# Tuning a minibinder against a Brevundimonas DUF3168 protein

The target is a DUF3168 domain-containing protein from Brevundimonas.

Target sequence: MIDEAFDATQEQLLRDSRALADAMGGRVQLYGLSAPNDAPFPHIIHGESQILPDGDDCREAYEIYSTLYVWTRDDEQGPAVTKAQAKRIGGLVRSLLDIALPIPGFRTVEHRVESARYMPDADGLSALGVIEHRYWVEASA

Starting binder: SNKLDYKKKGESKEEALKRQAKELERLEKIAKKKGNKANLRIVKFAKKLLENAPDEDEKAYMVQMLIKFLAANQ

Backbone model:
């Protein structure tokens, strides 16, 4: 099914990236809704994809929106460090996923970064990056 | 201490969660009126965080941070 295959493909690409692991202190901390309450920073929350039918009588096709949330926190160095770290990690997420995704059973017709937005918390110790990608996919023959 | 903060002064945890739910409904209405589909996706995710982990302080903080983000990016 496209839903599970899409999510698994994105997650594997992120988890397999040495550059992303290095930017995150040695390993890719990637979670969904089941993230532990004390998840270490930095970490990425894999938001749910929005999958919209885009096919016709002749083919199965989908338009997909994907959102990932980058969370950084540094109690000692503050917002310049945490926002910069969020942008660095978010930039890697953008580039890693802005490709023709190798989704089993589907080919990617088009892909793009929809947005990348960043905001520090008012206390200056945390930052959030919100990264959106958009895909058009069709069932493979 | 310098723990993640999502409650207002004098608020219980339950009061904070109810306030967050109300604020997400308000932000959803604004995003729908403006046709802001990106913010609608964020609202939907924040609602799921709130529903699935009401006793977890980190998730309540995440929801609070998402509320601030949504308000700043209307």
């Amino acid at each position: 099914m496209i839903d599970e295959a899409f999510d698994a493909t994105q997650e594997q690409l992120l988890r397999d990236s040495r550059a992303l692991a290095d930017a995150m202190g040695g390993r890719v901390q990637l979670y969904g809704l089941s993230a532990p309450n004390d998840a270490p920073f930095p970490h990425i929350i894999h938001g749910e994809s929005q999958i919209l039918p885009d096919g016709d009588d002749c083919r199965e096709a989908y338009e997909i929106y994907s959102t990932l949330y980058v969370w950084t926190r540094d109690d000692e160095q503050g917002p310049a460090v945490t926002k910069a770290q969020a942008k660095r990690i978010g930039g890697l997420v953008r580039s890693l996923l802005d490709i023709a995704l190798p989704i089993p059973g589907f080919r990617t017709v088009e892909h793009r970064v929809e947005s990348a937005r960043y905001m520090p918390d008012a206390d200056g110790l945390s930052a959030l990056g919100v990264i959106e990608h958009r895909y058009w996919v069709e069932a493979s023959a | 201490s310098n723990k993640l903060d999502y409650k207002k002064k004098g608020e219980s945890k339950e009061e904070a969660l109810k306030r967050q739910a109300k604020e997400l409904e308000r932000l959803e209405k604004i995003a729908k009126k403006k046709g802001n589909k990106a913010n609608l996706r964020i609202v939907k995710f924040a609602k799921k965080l709130l529903e699935n982990a009401p006793d977890e302080d980190e998730k309540a903080y995440m929801v609070q941070m998402l509320i601030k983000f949504l308000a700043a990016n209307q």

Every structure and binding effect described here is a computed prediction, and none has been measured.

## 1. I42→F

Swap in I42→F and the binder is predicted to end up weaker. In the parent, the starting design, this helix 2 isoleucine rests against the target's V130. Phenylalanine instead meets target residues I45, Y69, W71 and L128, and the binder sits differently on the target. The ring may be too bulky for the original fit, so the parent keeps I42.

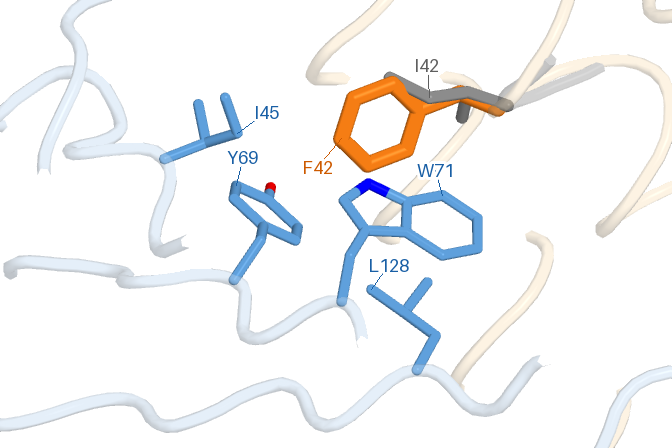
I42→F near target I45, Y69, W71 and L128, with the old binder laid onto the new pose, the old side chain gray, the new one orange and target residues blue. In every panel, a dashed line is a polar contact in that particular model; a bond that most other predictions lack is treated as absent in the text.

## 2. K59→W

Versus the parent, K59→W is expected to bind far worse. This helix 3 lysine hydrogen bonds to the backbone of L33 and A35 in a target loop. With tryptophan, no reliable bound arrangement emerges, so there are no new contacts to inspect. A rigid indole is plausibly a poor replacement for a flexible chain that delivers an amino group to backbone oxygens. K59 stays.

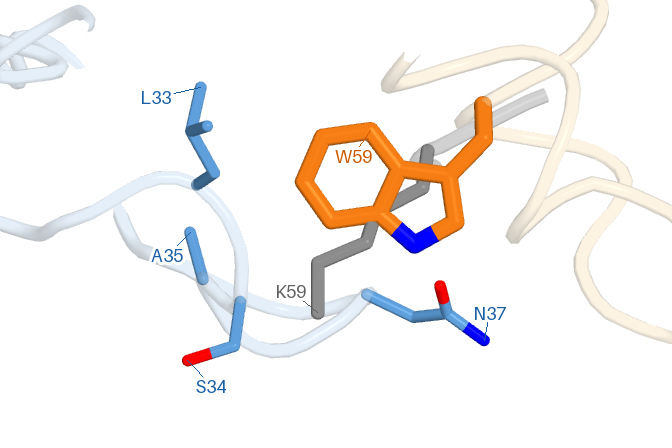
K59→W with target L33, S34, A35 and N37.

## 3. M62→Y

Applied to the parent, M62→Y is predicted to make little difference to binding. The methionine, on helix 3, lies against the target's strand residues I45 and W71. Tyrosine keeps those partners, leans on the target's H43 and hydrogen bonds to it. The cost of fitting a larger ring may cancel the added bond, and the substitution is not kept.

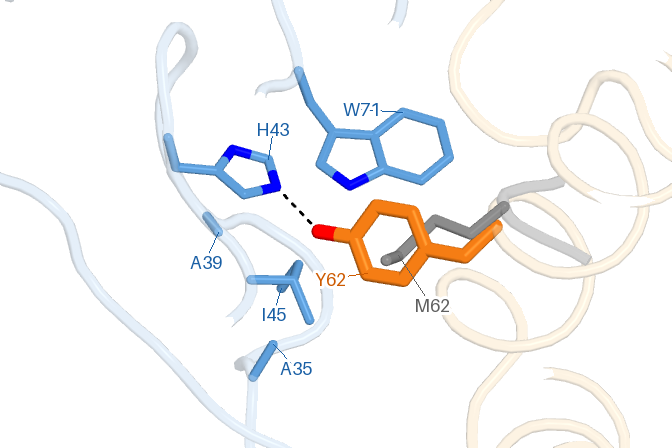
M62→Y with target A35, A39, H43, I45 and W71.

## 4. E58→Q

With E58→Q, binding is expected to rise sharply relative to the parent. The glutamate, early in helix 3, touches the target's N37, bonds to it through its own main chain, and hydrogen bonds to the backbone of target D38. Glutamine preserves the N37 contacts, switches to the backbone of target A39, and settles against the target's F41 and W71.

The side chains are almost the same size, but an amide can donate a hydrogen bond to a backbone oxygen, which a carboxylate cannot. Being neutral probably also helps beside an acidic loop and aromatic rings. This mutant becomes the parent.

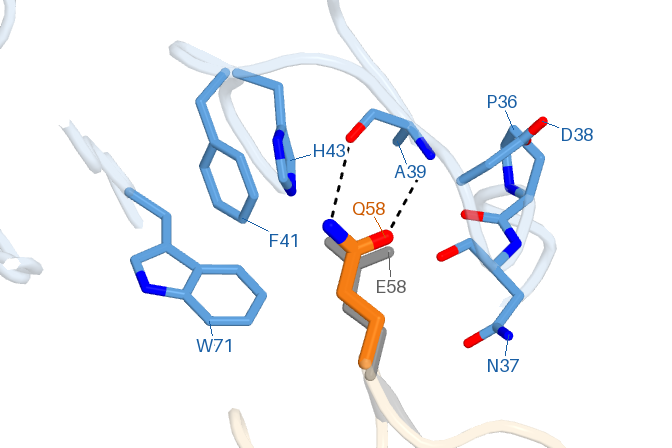
E58→Q with target P36, N37, D38, A39, F41, H43 and W71.

## 5. K68→F

As far as predicted binding goes, K68→F is detrimental. The helix 3 lysine forms a salt bridge with the target's D121, whereas phenylalanine only grazes target M119. The binder's M65 also loses touch with target L128. Giving up a charge pair for a ring with little to rest on seems a poor trade, and K68 remains.

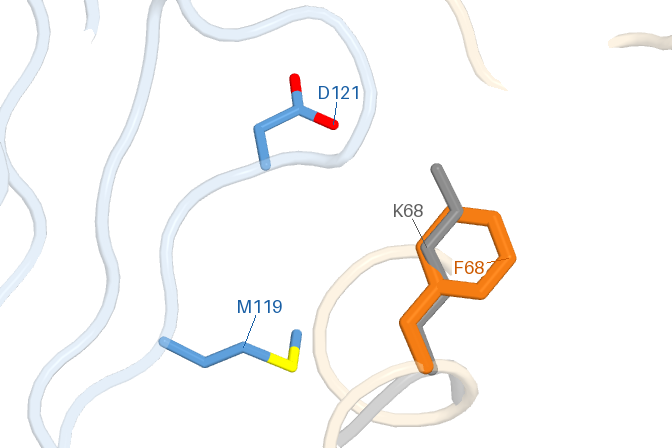
K68→F with target M119 and D121.

## 6. F69→W

The F69→W mutant is predicted to bind about as tightly as the parent. On helix 3, the binder's F69 covers a patch made of target R117, M119, L128 and V130. Tryptophan covers the same residues. The patch appears to have room for a bigger ring without rewarding it, so the parent is unchanged.

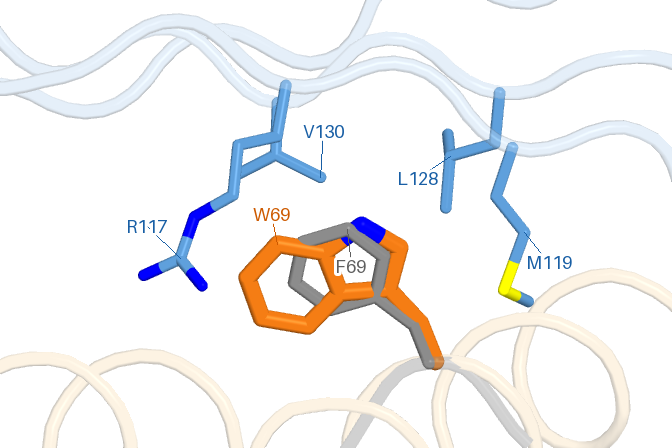
F69→W with target R117, M119, L128 and V130.

## 7. F69→G

Put in F69→G and the modelled binder holds on much as the parent does. Glycine gives up the ring's contacts, leaving just a faint touch on target M119, and the binder's K68 loses its salt bridge to target D121. Meanwhile, binder N39 hydrogen bonds to target R117, binder I42 meets target V130, and binder Q58 bonds to the backbone of target N37.

These gains may offset the losses, or the ring may contribute less than its contacts suggest. The binder retains F69.

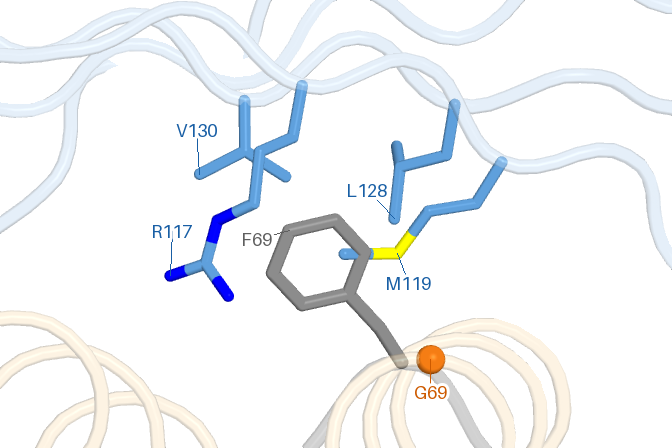
F69→G with target R117, M119, L128 and V130.

## 8. E56→N

Compared with the parent, E56→N is expected to bind about equally well. Position 56 is in the binder loop leading into helix 3, where glutamate rests against the target's N37. Asparagine does the same and adds a hydrogen bond to the backbone of target A35. Neither that bond nor the loss of charge brings a clear gain, and the mutant is set aside.

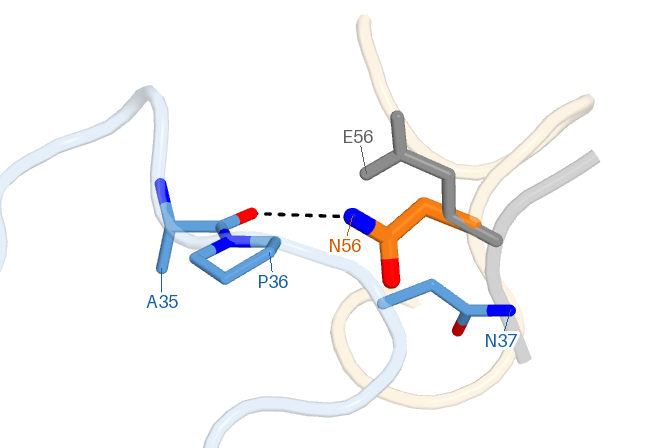
E56→N with target A35, P36 and N37.

## 9. R41→N

Introduced into the parent, R41→N is predicted to disfavor binding. From helix 2, the arginine lies along the target's Q50 and Y65, hydrogen bonds to Q50 and forms a salt bridge with target E132. Asparagine bonds instead to target T67 and the backbone of target E48. The binder's K37 picks up target Y65, while its Q58 slips off target F41.

A short, neutral amide apparently cannot replace arginine's reach and charge here. R41 stays.

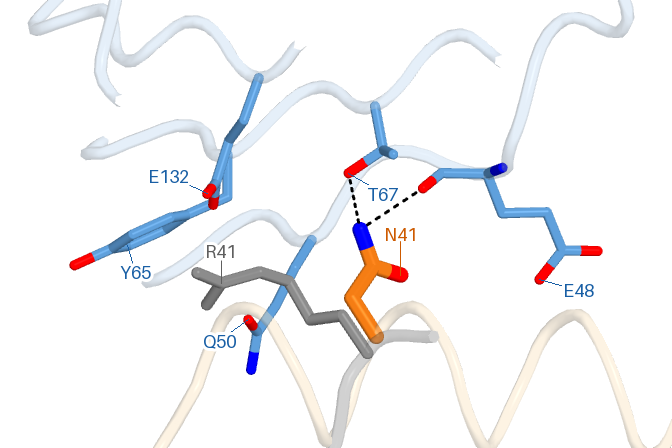
R41→N with target E48, Q50, Y65, T67 and E132.

## 10. M62→Q

Once M62→Q is in place, binding is expected to increase over the parent. The methionine now contacts target I45, Y69 and W71. Glutamine keeps only W71 of these and adds a hydrogen bond to target H43. On the same helix, binder L66 gains contact with W71 as binder Y61 loses it.

Tyrosine also bonded to H43, without benefit, so the bond alone is unlikely to explain the gain. Glutamine may succeed by offering a polar tip on a chain as slim as methionine's. Q62 joins Q58 in the new parent.

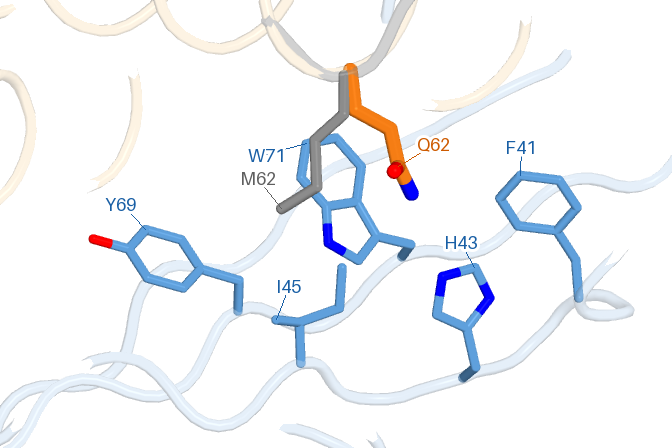
M62→Q with target F41, H43, I45, Y69 and W71.

## 11. K3→E

For predicted binding, K3→E is neutral. Both side chains, in the binder's N-terminal loop, only skim the target's R73. A negative charge near an arginine might look attractive, but this position is probably too loosely engaged for charge to matter. The parent keeps K3.

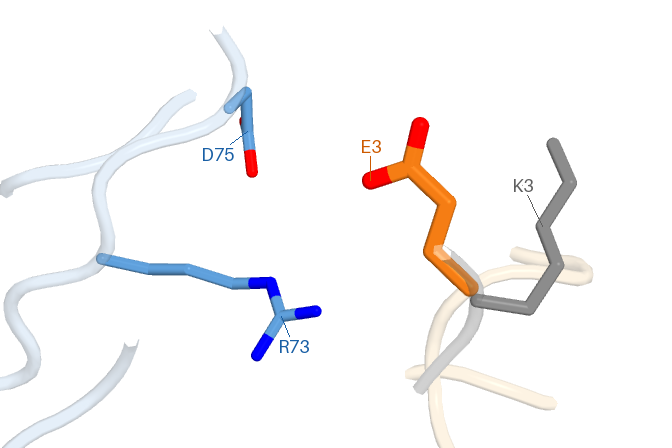
K3→E with target R73 and D75.

## 12. E56→S

The E56→S mutant is computed to bind more tightly than the parent. Like glutamate, serine sits against the target's N37, but it also hydrogen bonds to that residue's backbone. Its binder neighbors join in: the D55 main chain and K59 both bond to N37. Farther away, the binder's K3 main chain bonds to target R73, while binder L49 and Q58 ease off target L33 and N37, respectively.

Asparagine also removed the charge here, in an earlier parent, and gained nothing. That suggests serine's small size and hydroxyl matter, perhaps by letting the loop close around N37. S56 is carried forward into the new parent.

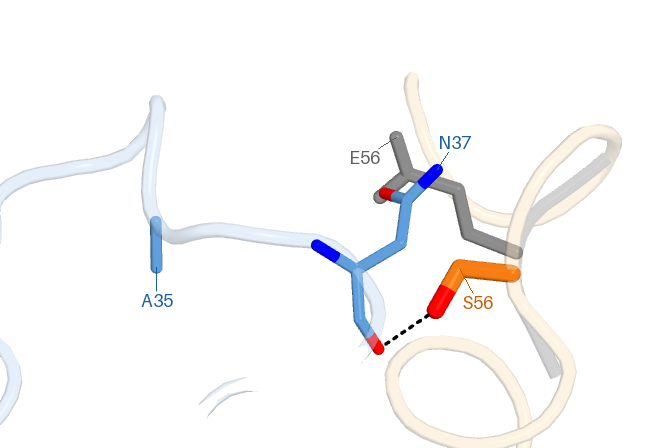
E56→S with target A35 and N37.

## 13. F45→Y

Make the substitution F45→Y and predicted binding stays close to the parent's. The binder's helix 2 phenylalanine nestles among target L33, I45, G47 and Y69. Tyrosine keeps all but G47 and adds a hydrogen bond to target W71.

Binder K59 and M65 gain contact with target N37 and M119, respectively, but binder K48 loses its salt bridge to target E48, and binder D55 its bond to N37. The changes seem to balance, and F45 remains.

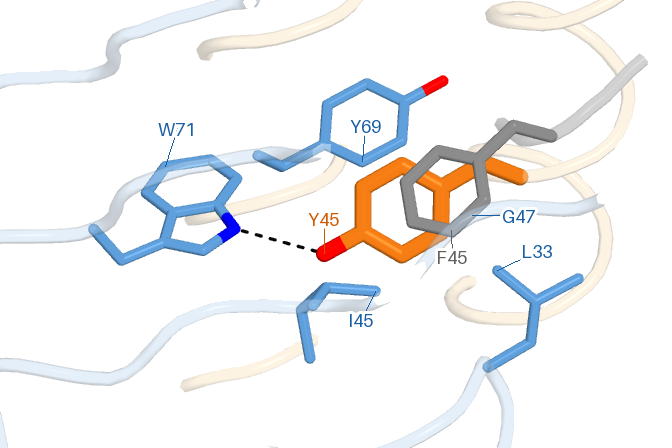
F45→Y with target L33, I45, G47, Y69 and W71.

## 14. Q62→I

Against the parent, Q62→I is predicted to bind much worse. Isoleucine still touches the target's W71 but cannot make glutamine's hydrogen bond to target H43. The binder's K59 also loses its bond to target N37, although binder Q58 regains contact there.

Beyond the missing polar group, isoleucine branches close to the backbone, which may fit this spot poorly. The parent holds on to Q62.

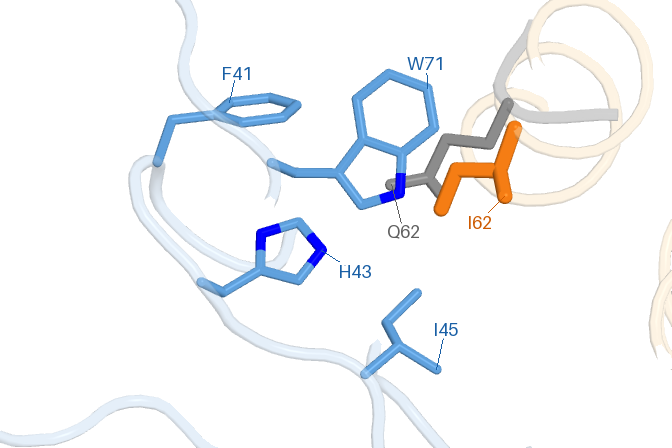
Q62→I with target F41, H43, I45 and W71.

## 15. L4→F

Added to the parent, L4→F is expected to leave binding essentially unchanged. The leucine, in the N-terminal loop, rests on the target's R73, and phenylalanine reaches both R73 and target F41. Extra contact from a potentially mobile end of the chain may be worth little. L4 stays.

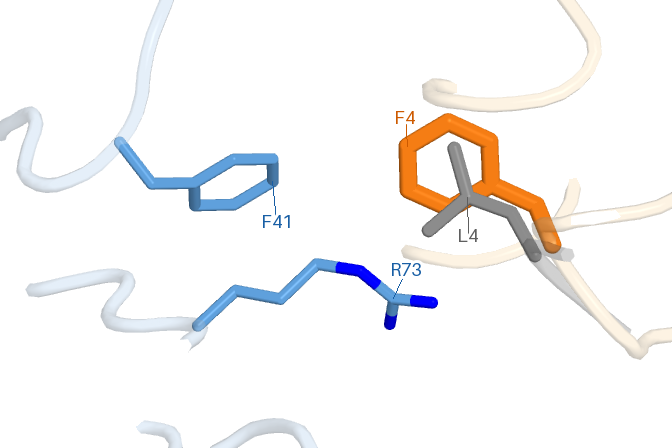
L4→F with target F41 and R73.

## 16. L49→I

With L49→I, binding is expected to stay level with the parent. Either helix 2 side chain just brushes the target's L33. The binder's F45 gains contact with target E48, and its D55 loses the main-chain bond to target N37. Exchanging similar hydrophobic residues at a marginal contact appears to matter little, and the substitution is dropped.

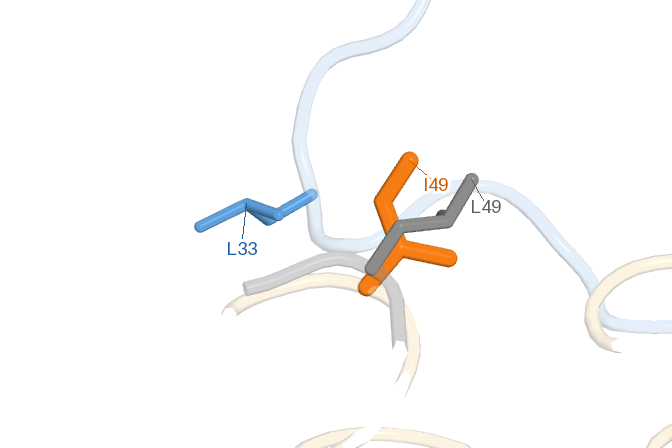
L49→I with target L33.

## 17. Q62→Y

In terms of modelled binding, Q62→Y is harmful. Tyrosine keeps glutamine's hydrogen bond to target H43 and its contact with target W71, and also presses against H43 and target I45. Binder L49, Q58 and M65 gain contact with target L33, N37 and M119, respectively. However, binder I42 leaves target Y69, binder Q58 leaves target F41, and binder S56 loses its bond to the N37 backbone.

The ring seems to reach H43 at its neighbors' expense. This agrees with the earlier results, in which tyrosine only matched methionine and glutamine beat it. Q62 remains.

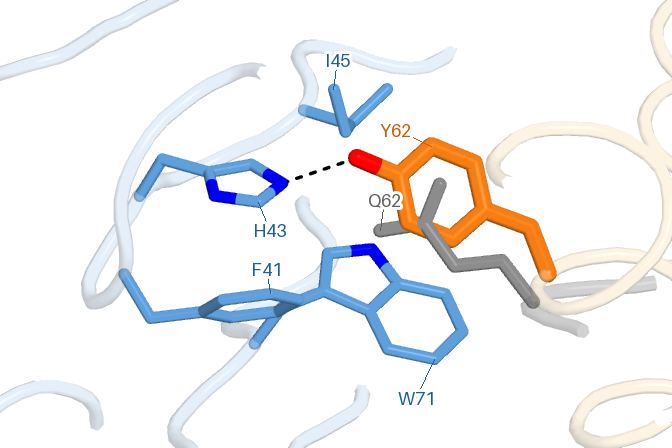
Q62→Y with target F41, H43, I45 and W71.

## 18. N73→F

The N73→F mutant is predicted to bind roughly as tightly as the parent. Near the end of helix 3, the binder's asparagine touches the target's R117 and hydrogen bonds to it. Phenylalanine keeps the contact without the bond. A ring against arginine may be a fair exchange, or this site may simply contribute little. The parent keeps N73.

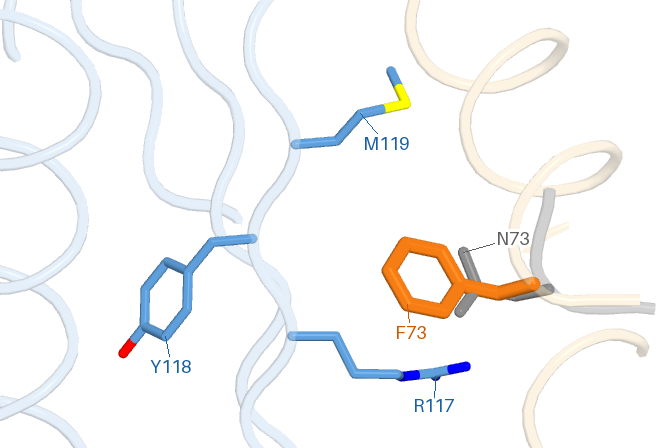
N73→F with target R117, Y118 and M119.

## 19. A38→G

Swap in A38→G and the binder is expected to bind much like the parent. The helix 2 alanine makes only glancing contact with target R117 and E132, and glycine only with E132. Elsewhere, binder N52 gains a hydrogen bond to the backbone of target L33. The methyl group appears to add little to the interface, and the substitution is not adopted.

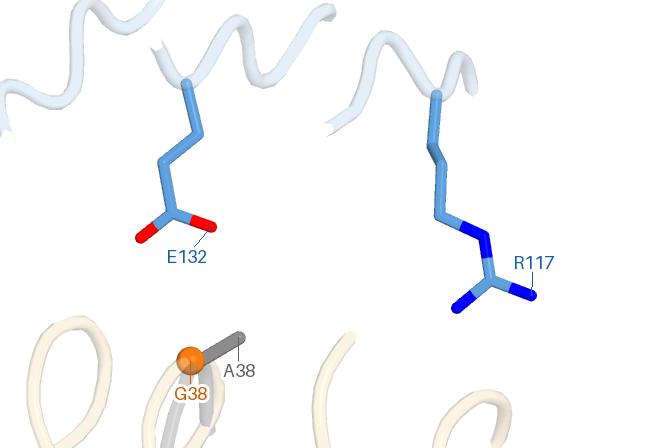
A38→G with target R117 and E132.

## The final design

The best design is mutant 12, which combines E56→S, E58→Q and M62→Q. It is predicted to bind far better than the starting design, and its interface is modelled with confidence.

Final binder: SNKLDYKKKGESKEEALKRQAKELERLEKIAKKKGNKANLRIVKFAKKLLENAPDSDQKAYQVQMLIKFLAANQ

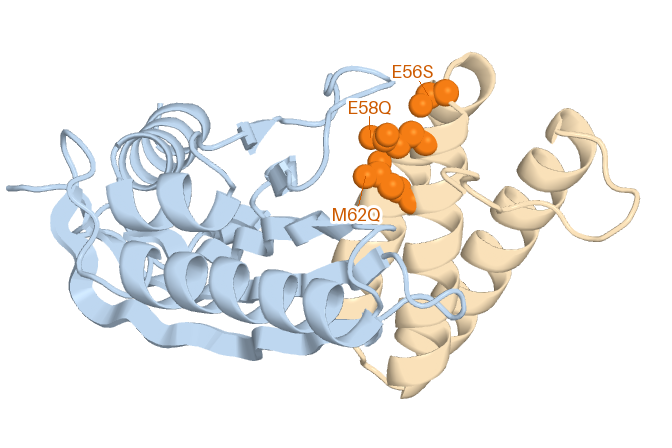
The whole final complex, with the target pale blue, the binder pale orange and the side chains that differ from the start as orange spheres.

## What this target wants

The predictions favor polar side chains of modest size where the binder meets the target's loop around N37 and the neighboring H43 and W71. That means serine at binder position 56, glutamine at 58 to reach the target's A39 backbone and F41, and a slim, unbranched glutamine at 62 for H43. They also favor lysine at 59 for the target's A35 and N37, arginine at 41 for its Q50 and E132, and lysine at 68 for its D121.

Binder I42, F45, M65 and L66 supply hydrophobic contact across the target's strands, and Y61 hydrogen bonds to target D121 and S126, though positions 61, 65 and 66 are not varied here. Binder positions 3, 4, 38, 45, 49, 69 and 73 tolerate the substitutions tried, with no predicted gain.

The predictions argue against large rings at binder positions 42, 59 and 68, a short neutral residue at 41, a return to glutamate at 56 or 58, and isoleucine or tyrosine in place of Q62. No added aromatic bulk tried here improves modelled binding, and every gain comes from a neutral polar side chain no larger than the one it replaces.